# Recognition of a MACROD1-like protein by a minibinder

The target is the ADP-ribose glycohydrolase MACROD1-like protein from Clupeocephala.

Target sequence: MNDVYPGQSNQREALASEFTDPYILKSFAPWDKEKRRETYRVDFIPLEKIPVWSPSGDSSCKPRYKVNEELNKKISLFSGDITKLEIDAVANAVDGAIHRGAGPLLRKECATLNGCETGEAKITGAYGLPAKYVIHTVGPIVHDSVGDREEQALRNCYYNCLHTATKNHLRTVAFPCISTGVYGYPPDQAVEVALRTVREYLEQNHEKLDRVIFCVFLKSDRELYETMLPAYFPRGSPPKSKL

Starting binder: SDEEEKADEMLIEILFVFDGIADDLNDDDEDDKVVYIGAPAKVIPKDEFPEFKKDLDKVKKILEEVKKDPENRPKLVDEANKKLRDLIEKIYRR

In silico complex, binder last:
């Protein structure tokens, strides 16, 4: 049934009452964009308004990877609310705002997943969010310092979220800063794990993804990503001044 | 100061997680009365909620002290952070 409501609240309540099975509501993710927008519970930011990352020309970090402009075209750094992004998938670690934006059916679908171990990723529908899916992951908790186990677990979070997305034919994924807040992973180390894992995944799987978005909320996190992105996604030389 | 700016950023992170756990522990949802901290997190039996609520209340009291004692804000925020992290890990070990 096409929705007659142009607004959000009454239309979303009607859809929820008609579709008590989370799988059925999840199945509407393939609807055309205009129809899906009628079901969003929150404001949204379209993918076309999220610019591809463009470095500021800062070369203070030594590149760790070769220049690959095809991969660079797939990277975004976005400051803002990840729950507003109109993309295929958003990764969720411990953000209650994901559940508030998606609505109560998300919690019911999550109950069917039987939990999630550290480093794992599991996919659900996104319900009232502008994203089509949520990919849930559990980051490592760090008390004192990062060991090999914690580093591997954080790598697994990013890898498994990406791989879950591509296995489900999703082409755009947004990441929060996994484990760097209350979970205690040092942000300067976590940024490098995130960037390395995404860079290496794209080298093997670039044809399966159009965009990976690093979504940051804190100024300090934005600054870390701005500093480190050129090391993992270096740009080709601009027209050189030679002198 | 840099220490105060770091404390303010950590306080933001604490509040995001605190509010999420508080919503989960205070959810009047029908059956099982279980908590899904983060998603998909844990199924916690309802009879264990009082212990977790007590731990969350300890965090809440420290956060109230942050408002009352700005001179010790970085120390108090660090204390709240550690207690909240311990609570999350305790939940996950269930």
């Amino acid at each position: 049934m096409n929705d007659v409501y142009p607004g959000q609240s009454n239309q979303r309540e009607a859809l929820a009452s008609e579709f008590t099975d989370p799988y059925i509501l999840k199945s509407f993710a393939p609807w055309d964009k205009e129809k899906r927008r009628e079901t969003y519970r929150v404001d949204f930011i379209p993918l076309e308004k999220i610019p591809v990352w463009s470095p500021s020309g800062d070369s203070s970090c030594k590149p760790r990877y070769k220049v690959n402009e095809e991969l660079n075209k797939k990277i975004s750094l976005f400051s803002g609310d990840i729950t507003k992004l109109e993309i295929d998938a958003v990764a969720n670690a411990v953000d209650g705002a994901i559940h508030r934006g998606a609505g109560p059916l998300l919690r019911k679908e999550c109950a069917t997943l039987n939990g999630c171990e550290t480093g794992e990723a599991k996919i659900t529908g996104a319900y009232g969010l502008p994203a089509k899916y949520v990919i849930h992951t559990v980051g490592p908790i760090v008390h004192d310092s990062v060991g090999d186990r914690e580093e591997q677990a954080l790598r697994n979070c990013y890898y498994n979220c990406l791989h879950t997305a591509t296995k489900n034919h999703l082409r755009t994924v947004a990441f929060p800063c996994i484990s760097t807040g209350v979970y205690g992973y040092p942000p300067d180390q976590a940024v490098e794990v995130a960037l390395r894992t995404v860079r290496e995944y794209l080298e093997q799987n670039h044809e399966k993804l159009d965009r990976v978005i690093f979504c940051v909320f804190l100024k300090s996190d934005r600054e870390l990503y701005e500093t480190m992105l050129p090391a993992y996604f270096p740009r080709g030389s601009p027209p050189k001044s030679k002198l | 100061s840099d220490e105060e700016e770091k404390a303010d950023e950590m306080l933001i992170e604490i509040l995001f997680v605190f509010d999420g756990i508080a919503d989960d522990l205070n959810d009047d949802d029908e059956d099982d009365k279980v908590v899904y901290i983060g998603a998909p997190a844990k199924v916690i039996p309802k009879d264990e909620f009082p212990e977790f609520k007590k731990d969350l209340d300890k965090v809440k009291k420290i956060l109230e002290e942050v408002k009352k004692d700005p001179e010790n804000r970085p120390k108090l925020v660090d204390e709240a952070n550690k207690k909240l992290r311990d609570l999350i890990e305790k939940i996950y070990r269930r």

All structures and binding outcomes here are computed predictions, not measurements.

## The third helix and the central loop

Round 1 gives the binder phenylalanine in place of Ile14, leucine in place of Pro40 and glutamine in place of Arg85. Ile14 grazes target Val182. Pro40, in a central loop, nestles against target Leu113, Cys116 and His136, while Arg85, on the third helix, hydrogen-bonds to the target backbone at Val142 and Val182. The set is expected to hurt badly. No reliable pose emerges, possibly because two well-connected positions change at once.

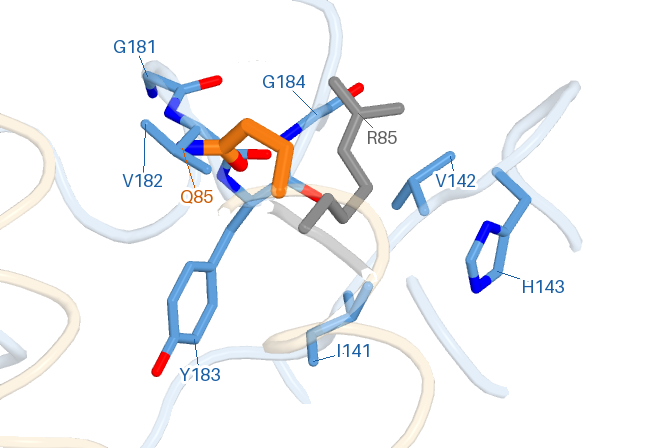
Glutamine (orange) in place of Arg85 (gray), with the variant laid onto the earlier pose beside target Ile141, His143 and Val182 (blue). These views use one predicted model apiece and draw its polar contacts as dashes; the description keeps to bonds found in a majority of the models.

Round 2 returns to the starting design with glutamate in place of Tyr36, tryptophan in place of Asn81 and leucine in place of Arg85. Tyr36, on the first strand, rests on target Ala111, and Asn81, a helical turn from Arg85, brushes target Val182. These substitutions are expected to reduce affinity. Glu36 hydrogen-bonds to target His99 and His136, and Trp81 to the target's Val182 backbone. However, Leu85 lacks arginine's hydrogen bonds and binder Pro40 loses its backbone bond to target Cys116, which may outweigh the gains.

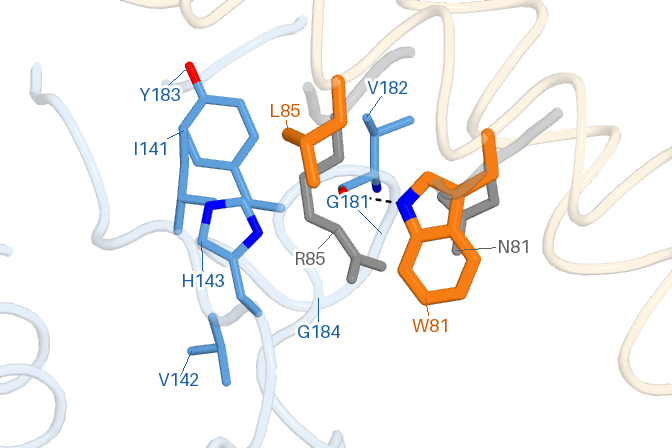
Leucine in place of Arg85 and tryptophan in place of Asn81, near target Ile141, His143 and Val182.

## The first helix and the first strand

Round 3 tries isoleucine in place of Glu9, tryptophan in place of Val17 and phenylalanine in place of Ala41. On the first helix, Glu9 hydrogen-bonds to target Ser220 and Val17 touches target Val94 and Val182; the loop residue Ala41 skims target Gly115 and Cys116. Together they are expected to reduce affinity sharply. Trp17 reaches target Tyr183 and Phe41 meets target Cys110, but binder Ile12 and Glu13 leave target Leu218. Added bulk and the missing Ser220 bonds may unsettle the helix.

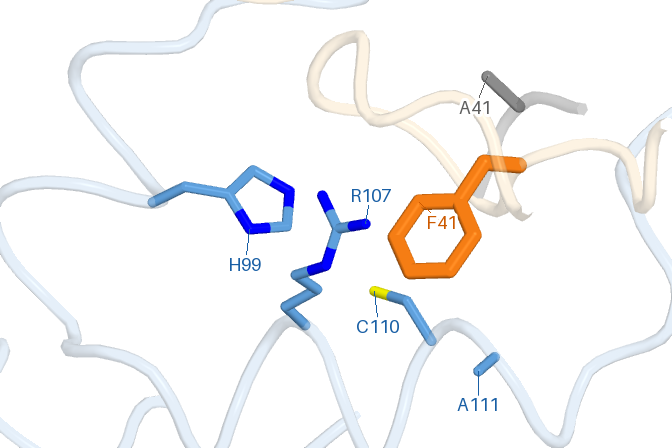
Phenylalanine in place of Ala41, with target His99, Cys110 and Ala111.

Round 4 puts glutamine in place of Glu9, valine in place of Ile14 and tyrosine in place of Phe16, which leans on target Phe217. Though conservative, the changes are expected to hurt greatly. Local packing survives, but Gln9 bonds only to the side chain of target Ser220, no longer its backbone, and binder Pro40 loses its bond to target Cys116. These losses may explain part of the drop.

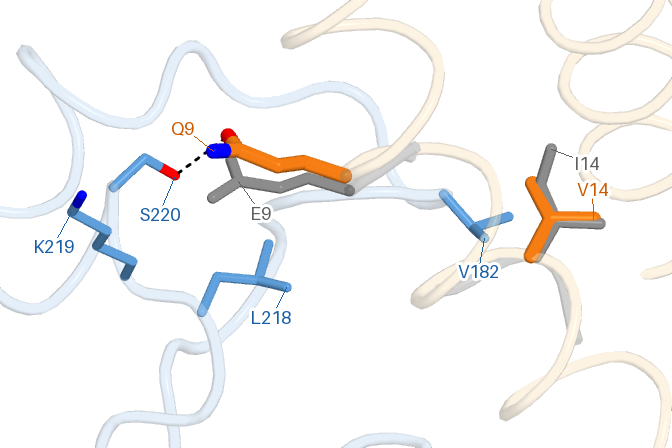
Glutamine in place of Glu9 and valine in place of Ile14, with target Val182, Leu218 and Ser220.

Round 5 introduces glutamate in place of Phe16, serine in place of Tyr36 and arginine in place of Asn81. The old residues touch target Phe217, Ala111 and, faintly, Val182, respectively. This combination is expected to enhance affinity and becomes the running best. Glu16 forms a salt bridge with target Arg100, despite nearby target Asp95, and Ser36 fits against target Cys110. Arg81 bonds to the target's Val182 backbone as binder Arg85 gives up its bonds to the target backbone. Charge pairing plausibly contributes, although no substitution is tested alone.

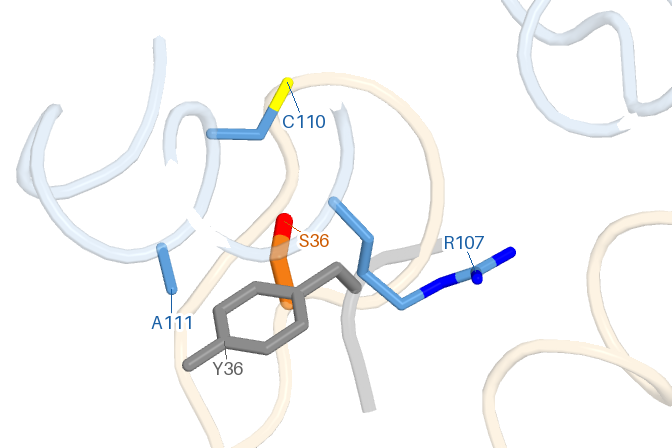
Serine in place of Tyr36, beside target Arg107, Cys110 and Ala111.

## Charged positions along the helices

Round 6 adds tyrosine in place of Glu5, glutamate in place of Arg85 and aspartate in place of Glu89. Glu5 hardly reaches target Lys219, whereas Arg85 and Glu89 both lie against target Ile141 and His143. The trio is expected to hurt severely. Glu85 hydrogen-bonds to that histidine, but Asp89 nearly loses touch and Tyr5 stays peripheral. Shorter side chains probably cover this patch less well.

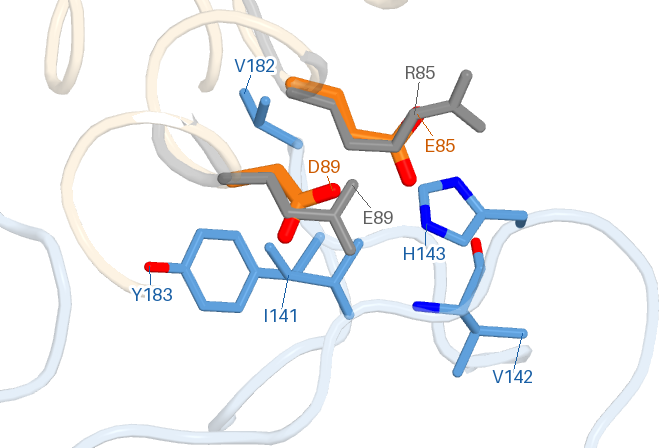
Glutamate in place of Arg85 and aspartate in place of Glu89, near target Ile141 and His143.

Round 7 tests lysine in place of Met10, histidine in place of Gly20 and tyrosine in place of Asp29. Met10 touches target Gly181, Gly20 grazes target Gly96, and Asp29, in an acidic loop, pairs with target Lys108. The result is expected to reduce affinity steeply. His20 hydrogen-bonds to target Gly96 and Tyr29 to target Arg107, but Lys10 finds no lasting partner. The new bonds apparently cannot repay the lost methionine packing and salt bridge.

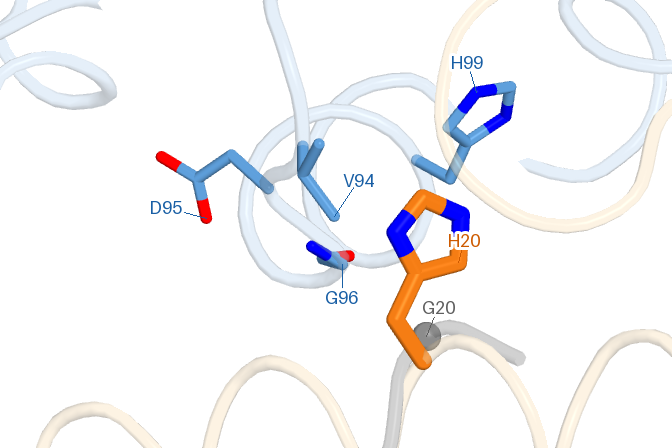
Histidine in place of Gly20, beside target Asp95, Gly96 and His99.

Round 8 combines glutamine in place of Glu9, aspartate in place of Glu16 and tyrosine in place of Arg81, changing the partners of target Ser220, Arg100 and Val182. It is expected to hurt considerably. Asp16 retains the salt bridge and Tyr81 the backbone bond, but Gln9 abandons target Ser220, and binder Met10 and Val17 lose packing on target Gly181 and Val182. A less well seated first helix is one possible cause.

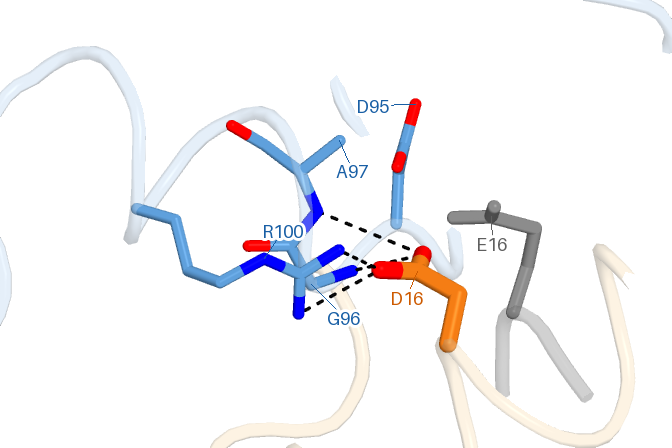
Aspartate in place of Glu16, among target Asp95, Gly96, Ala97 and Arg100.

Round 9 brings alanine in place of Glu13, glycine in place of Ala39 and asparagine in place of Asp57. Glu13 touches target Gly181 and Leu218 near the target's acidic Asp221, Ala39 rests on target His136, and Asp57, on the second helix, has no stable partner. The set is expected to help, and all three substitutions join the running best. Ala13 and Gly39 make only glancing contact, Asn57 remains unengaged, and binder Glu9 gains a bond to the target's Lys219 backbone. Relief of charge repulsion is a plausible reason, though it is not isolated.

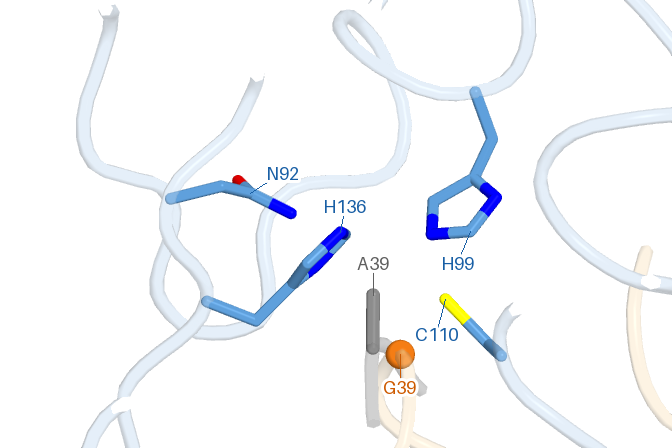
Glycine in place of Ala39, near target His99, Cys110 and His136.

## The first strand and its flanking loops

Round 10 sets valine in place of Ile37, serine in place of Ala41 and alanine in place of Ile88. Ile37 has no persistent contact, Ala41 now shares a backbone hydrogen bond with target Cys116, and Ile88 lies on target Tyr183. The changes are expected to reduce affinity greatly. Val37 and Ala88 both contact that tyrosine, while Ser41 trades its Cys116 bond for one to target His99. Binder Asp29 and Ser36 also lose contacts, suggesting that the strand and its loops sit differently.

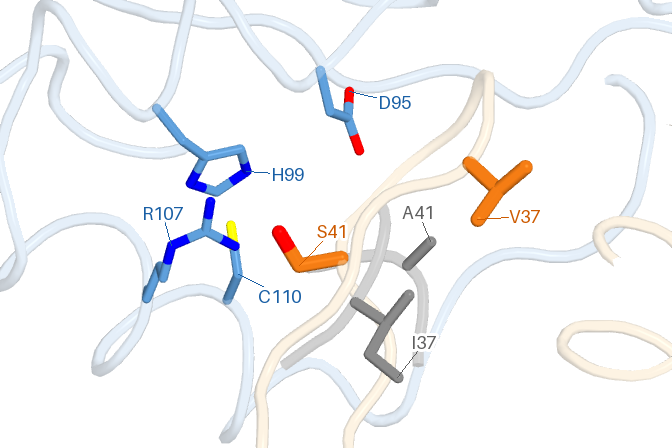
Serine in place of Ala41 and valine in place of Ile37 near target His99 and Cys110, with the old binder laid onto the new pose.

Round 11 again uses valine in place of Ile37 and serine in place of Ala41, now with glycine in place of Asp31, a loop residue without a regular partner. This too is expected to hurt badly. Val37 meets target Val94, Ser41 touches target Cys110 without bonding to Cys116, and binder Asp29 and Ser36 suffer the same losses. Since binder Ile88 is intact here, suspicion falls on the shared pair.

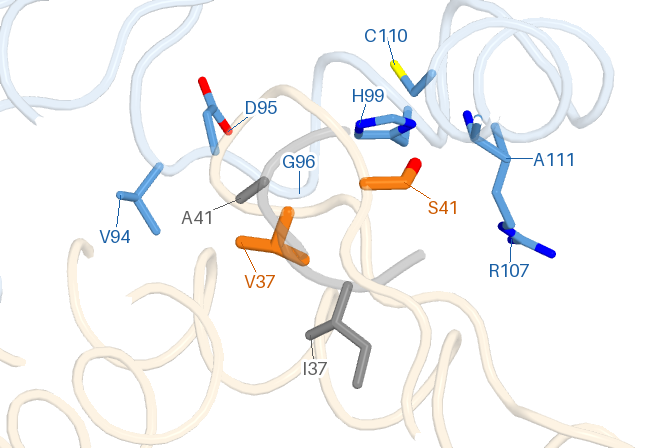
Serine in place of Ala41 and valine in place of Ile37 near target Val94 and Cys110, with the old binder laid onto the new pose.

Round 12 has glutamate in place of both Asp23 and Asp32, and tyrosine in place of Phe52. Asp23 brushes target Arg100 and Arg107, Asp32 pairs with target Lys108, and Phe52 makes no sustained contact. The variant is expected to reduce affinity. Glu23 gains a salt bridge to target Arg100, but binder Glu32 and Asp29 both part from target Lys108. Side-chain length may matter here as well as charge.

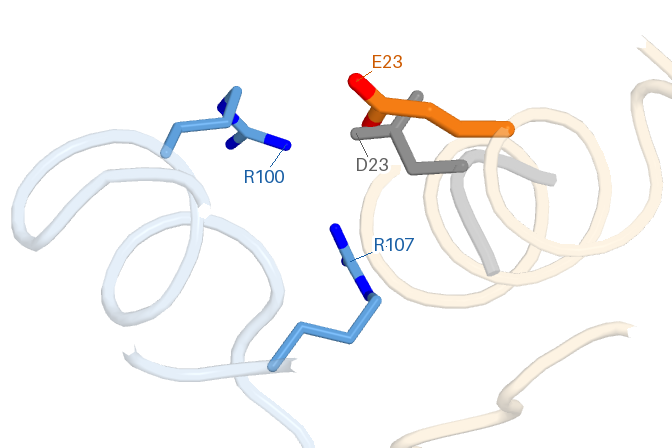
Glutamate in place of Asp23, with target Arg100 and Arg107.

Round 13 installs alanine in place of Asp27, glutamate in place of Asp29 and tyrosine in place of Arg73. Of these, only Asp29 steadily engages the target, at Lys108. The substitutions are expected to hurt. Ala27 and Glu29 merely graze target Arg107, and binder Ser36 leaves target Cys110 and Ala111. Again, a longer acid seems a poor match for the lysine.

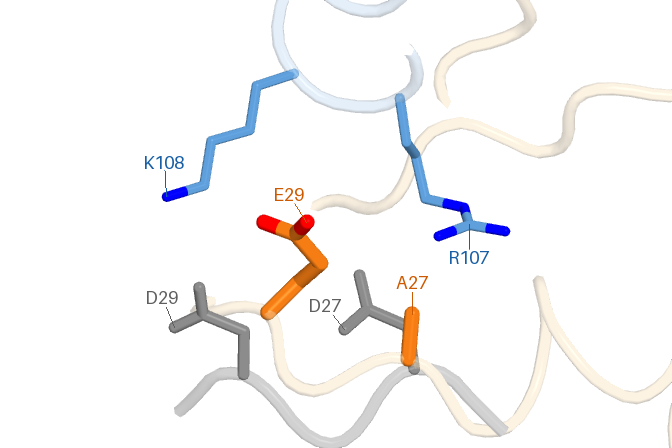
Glutamate in place of Asp29 and alanine in place of Asp27, near target Arg107 and Lys108.

## Contacts with the target's backbone

Round 14 joins glycine in place of Asp31 with tyrosine in place of Pro40 and serine in place of Ala41. Pro40 sits among target Cys110, Leu113 and His136 and, like Ala41, bonds to the target's Cys116 backbone. The combination is expected to hurt severely. Tyr40 touches only that cysteine, Ser41 bonds to target Leu113, and the binder shifts, its Glu9 losing bonds to the target backbone. Proline's compact, rigid ring probably helps shape this loop, although the other two substitutions also fare poorly in round 11.

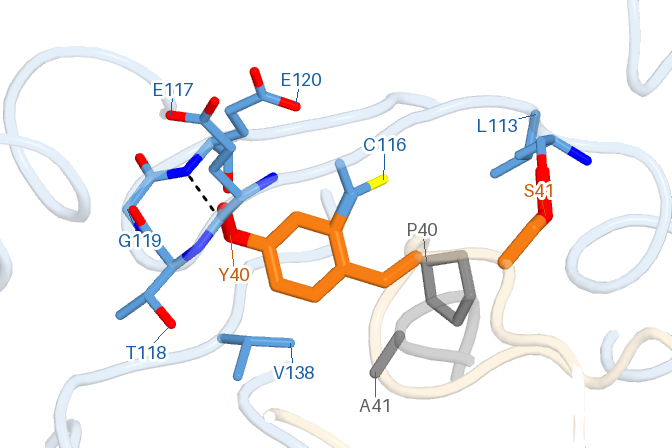
Tyrosine in place of Pro40 and serine in place of Ala41, beside target Leu113 and Cys116.

Round 15 puts asparagine in place of Glu9, glycine in place of Ala13 and alanine in place of Arg85. Glu9 bonds to target Lys219 and Ser220, Ala13 skims target Gly181 and Val182, and Arg85 covers target Ile141 and His143. These truncations are expected to reduce affinity sharply. Asn9 keeps only its packing against target Leu218, Gly13 and Ala85 scarcely reach the target, and the pose moves. Loosening two helices at once is the likely cause.

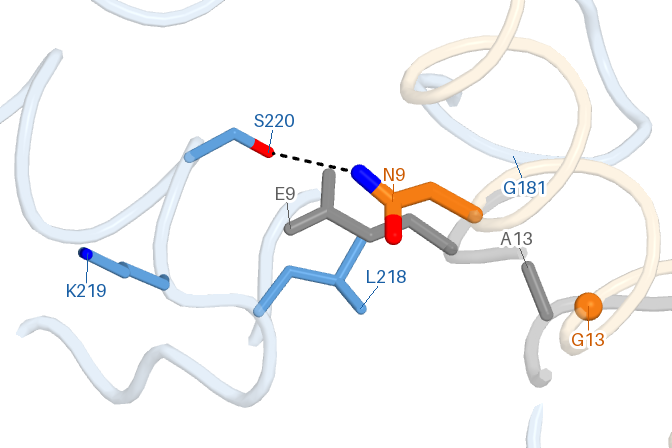
Asparagine in place of Glu9 and glycine in place of Ala13, with target Gly181, Leu218 and Ser220.

## The whole interface

The best design overall comes from round 9. It carries Glu16, Ser36 and Arg81 from round 5, together with Ala13, Gly39 and Asn57. Its interface is confidently modelled, and the substitutions together are expected to enhance affinity over the start.

Final binder: SDEEEKADEMLIAILEVFDGIADDLNDDDEDDKVVSIGGPAKVIPKDEFPEFKKDLNKVKKILEEVKKDPENRPKLVDEARKKLRDLIEKIYRR

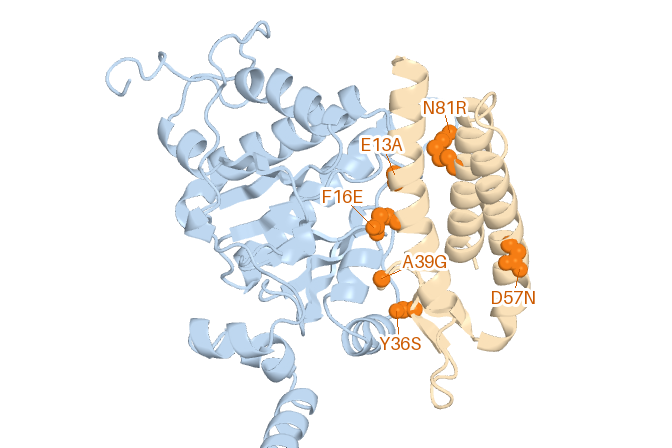
The final complex, with the target pale blue, the binder pale orange and side chains that differ from the start as orange spheres.

Because substitutions come in groups, the preferences at single positions are inferences. On the binder's first helix, the predictions favor glutamate at position 9 for target Lys219 and Ser220, a small neutral residue at 13, and glutamate at 16 facing target Arg100. Nonpolar Met10, Ile12, Ile14 and Val17 cover the target's Val94, Gly181, Val182, Phe217 and Leu218.

In the binder's middle, they favor aspartates at 29 and 32 for target Lys108, a small residue at 36, and Pro40 and Ala41 paired with the target's Cys116 backbone. On the third helix, they favor arginine at 81 for target Val182, long side chains at 85 and 89 over target Ile141 and His143, and Ile88 and Tyr92 against target Tyr183.

The predictions disfavor sets that neutralize binder Glu9, shorten Arg85, lengthen the loop aspartates or enlarge residues 40 and 41, even when new contacts appear elsewhere.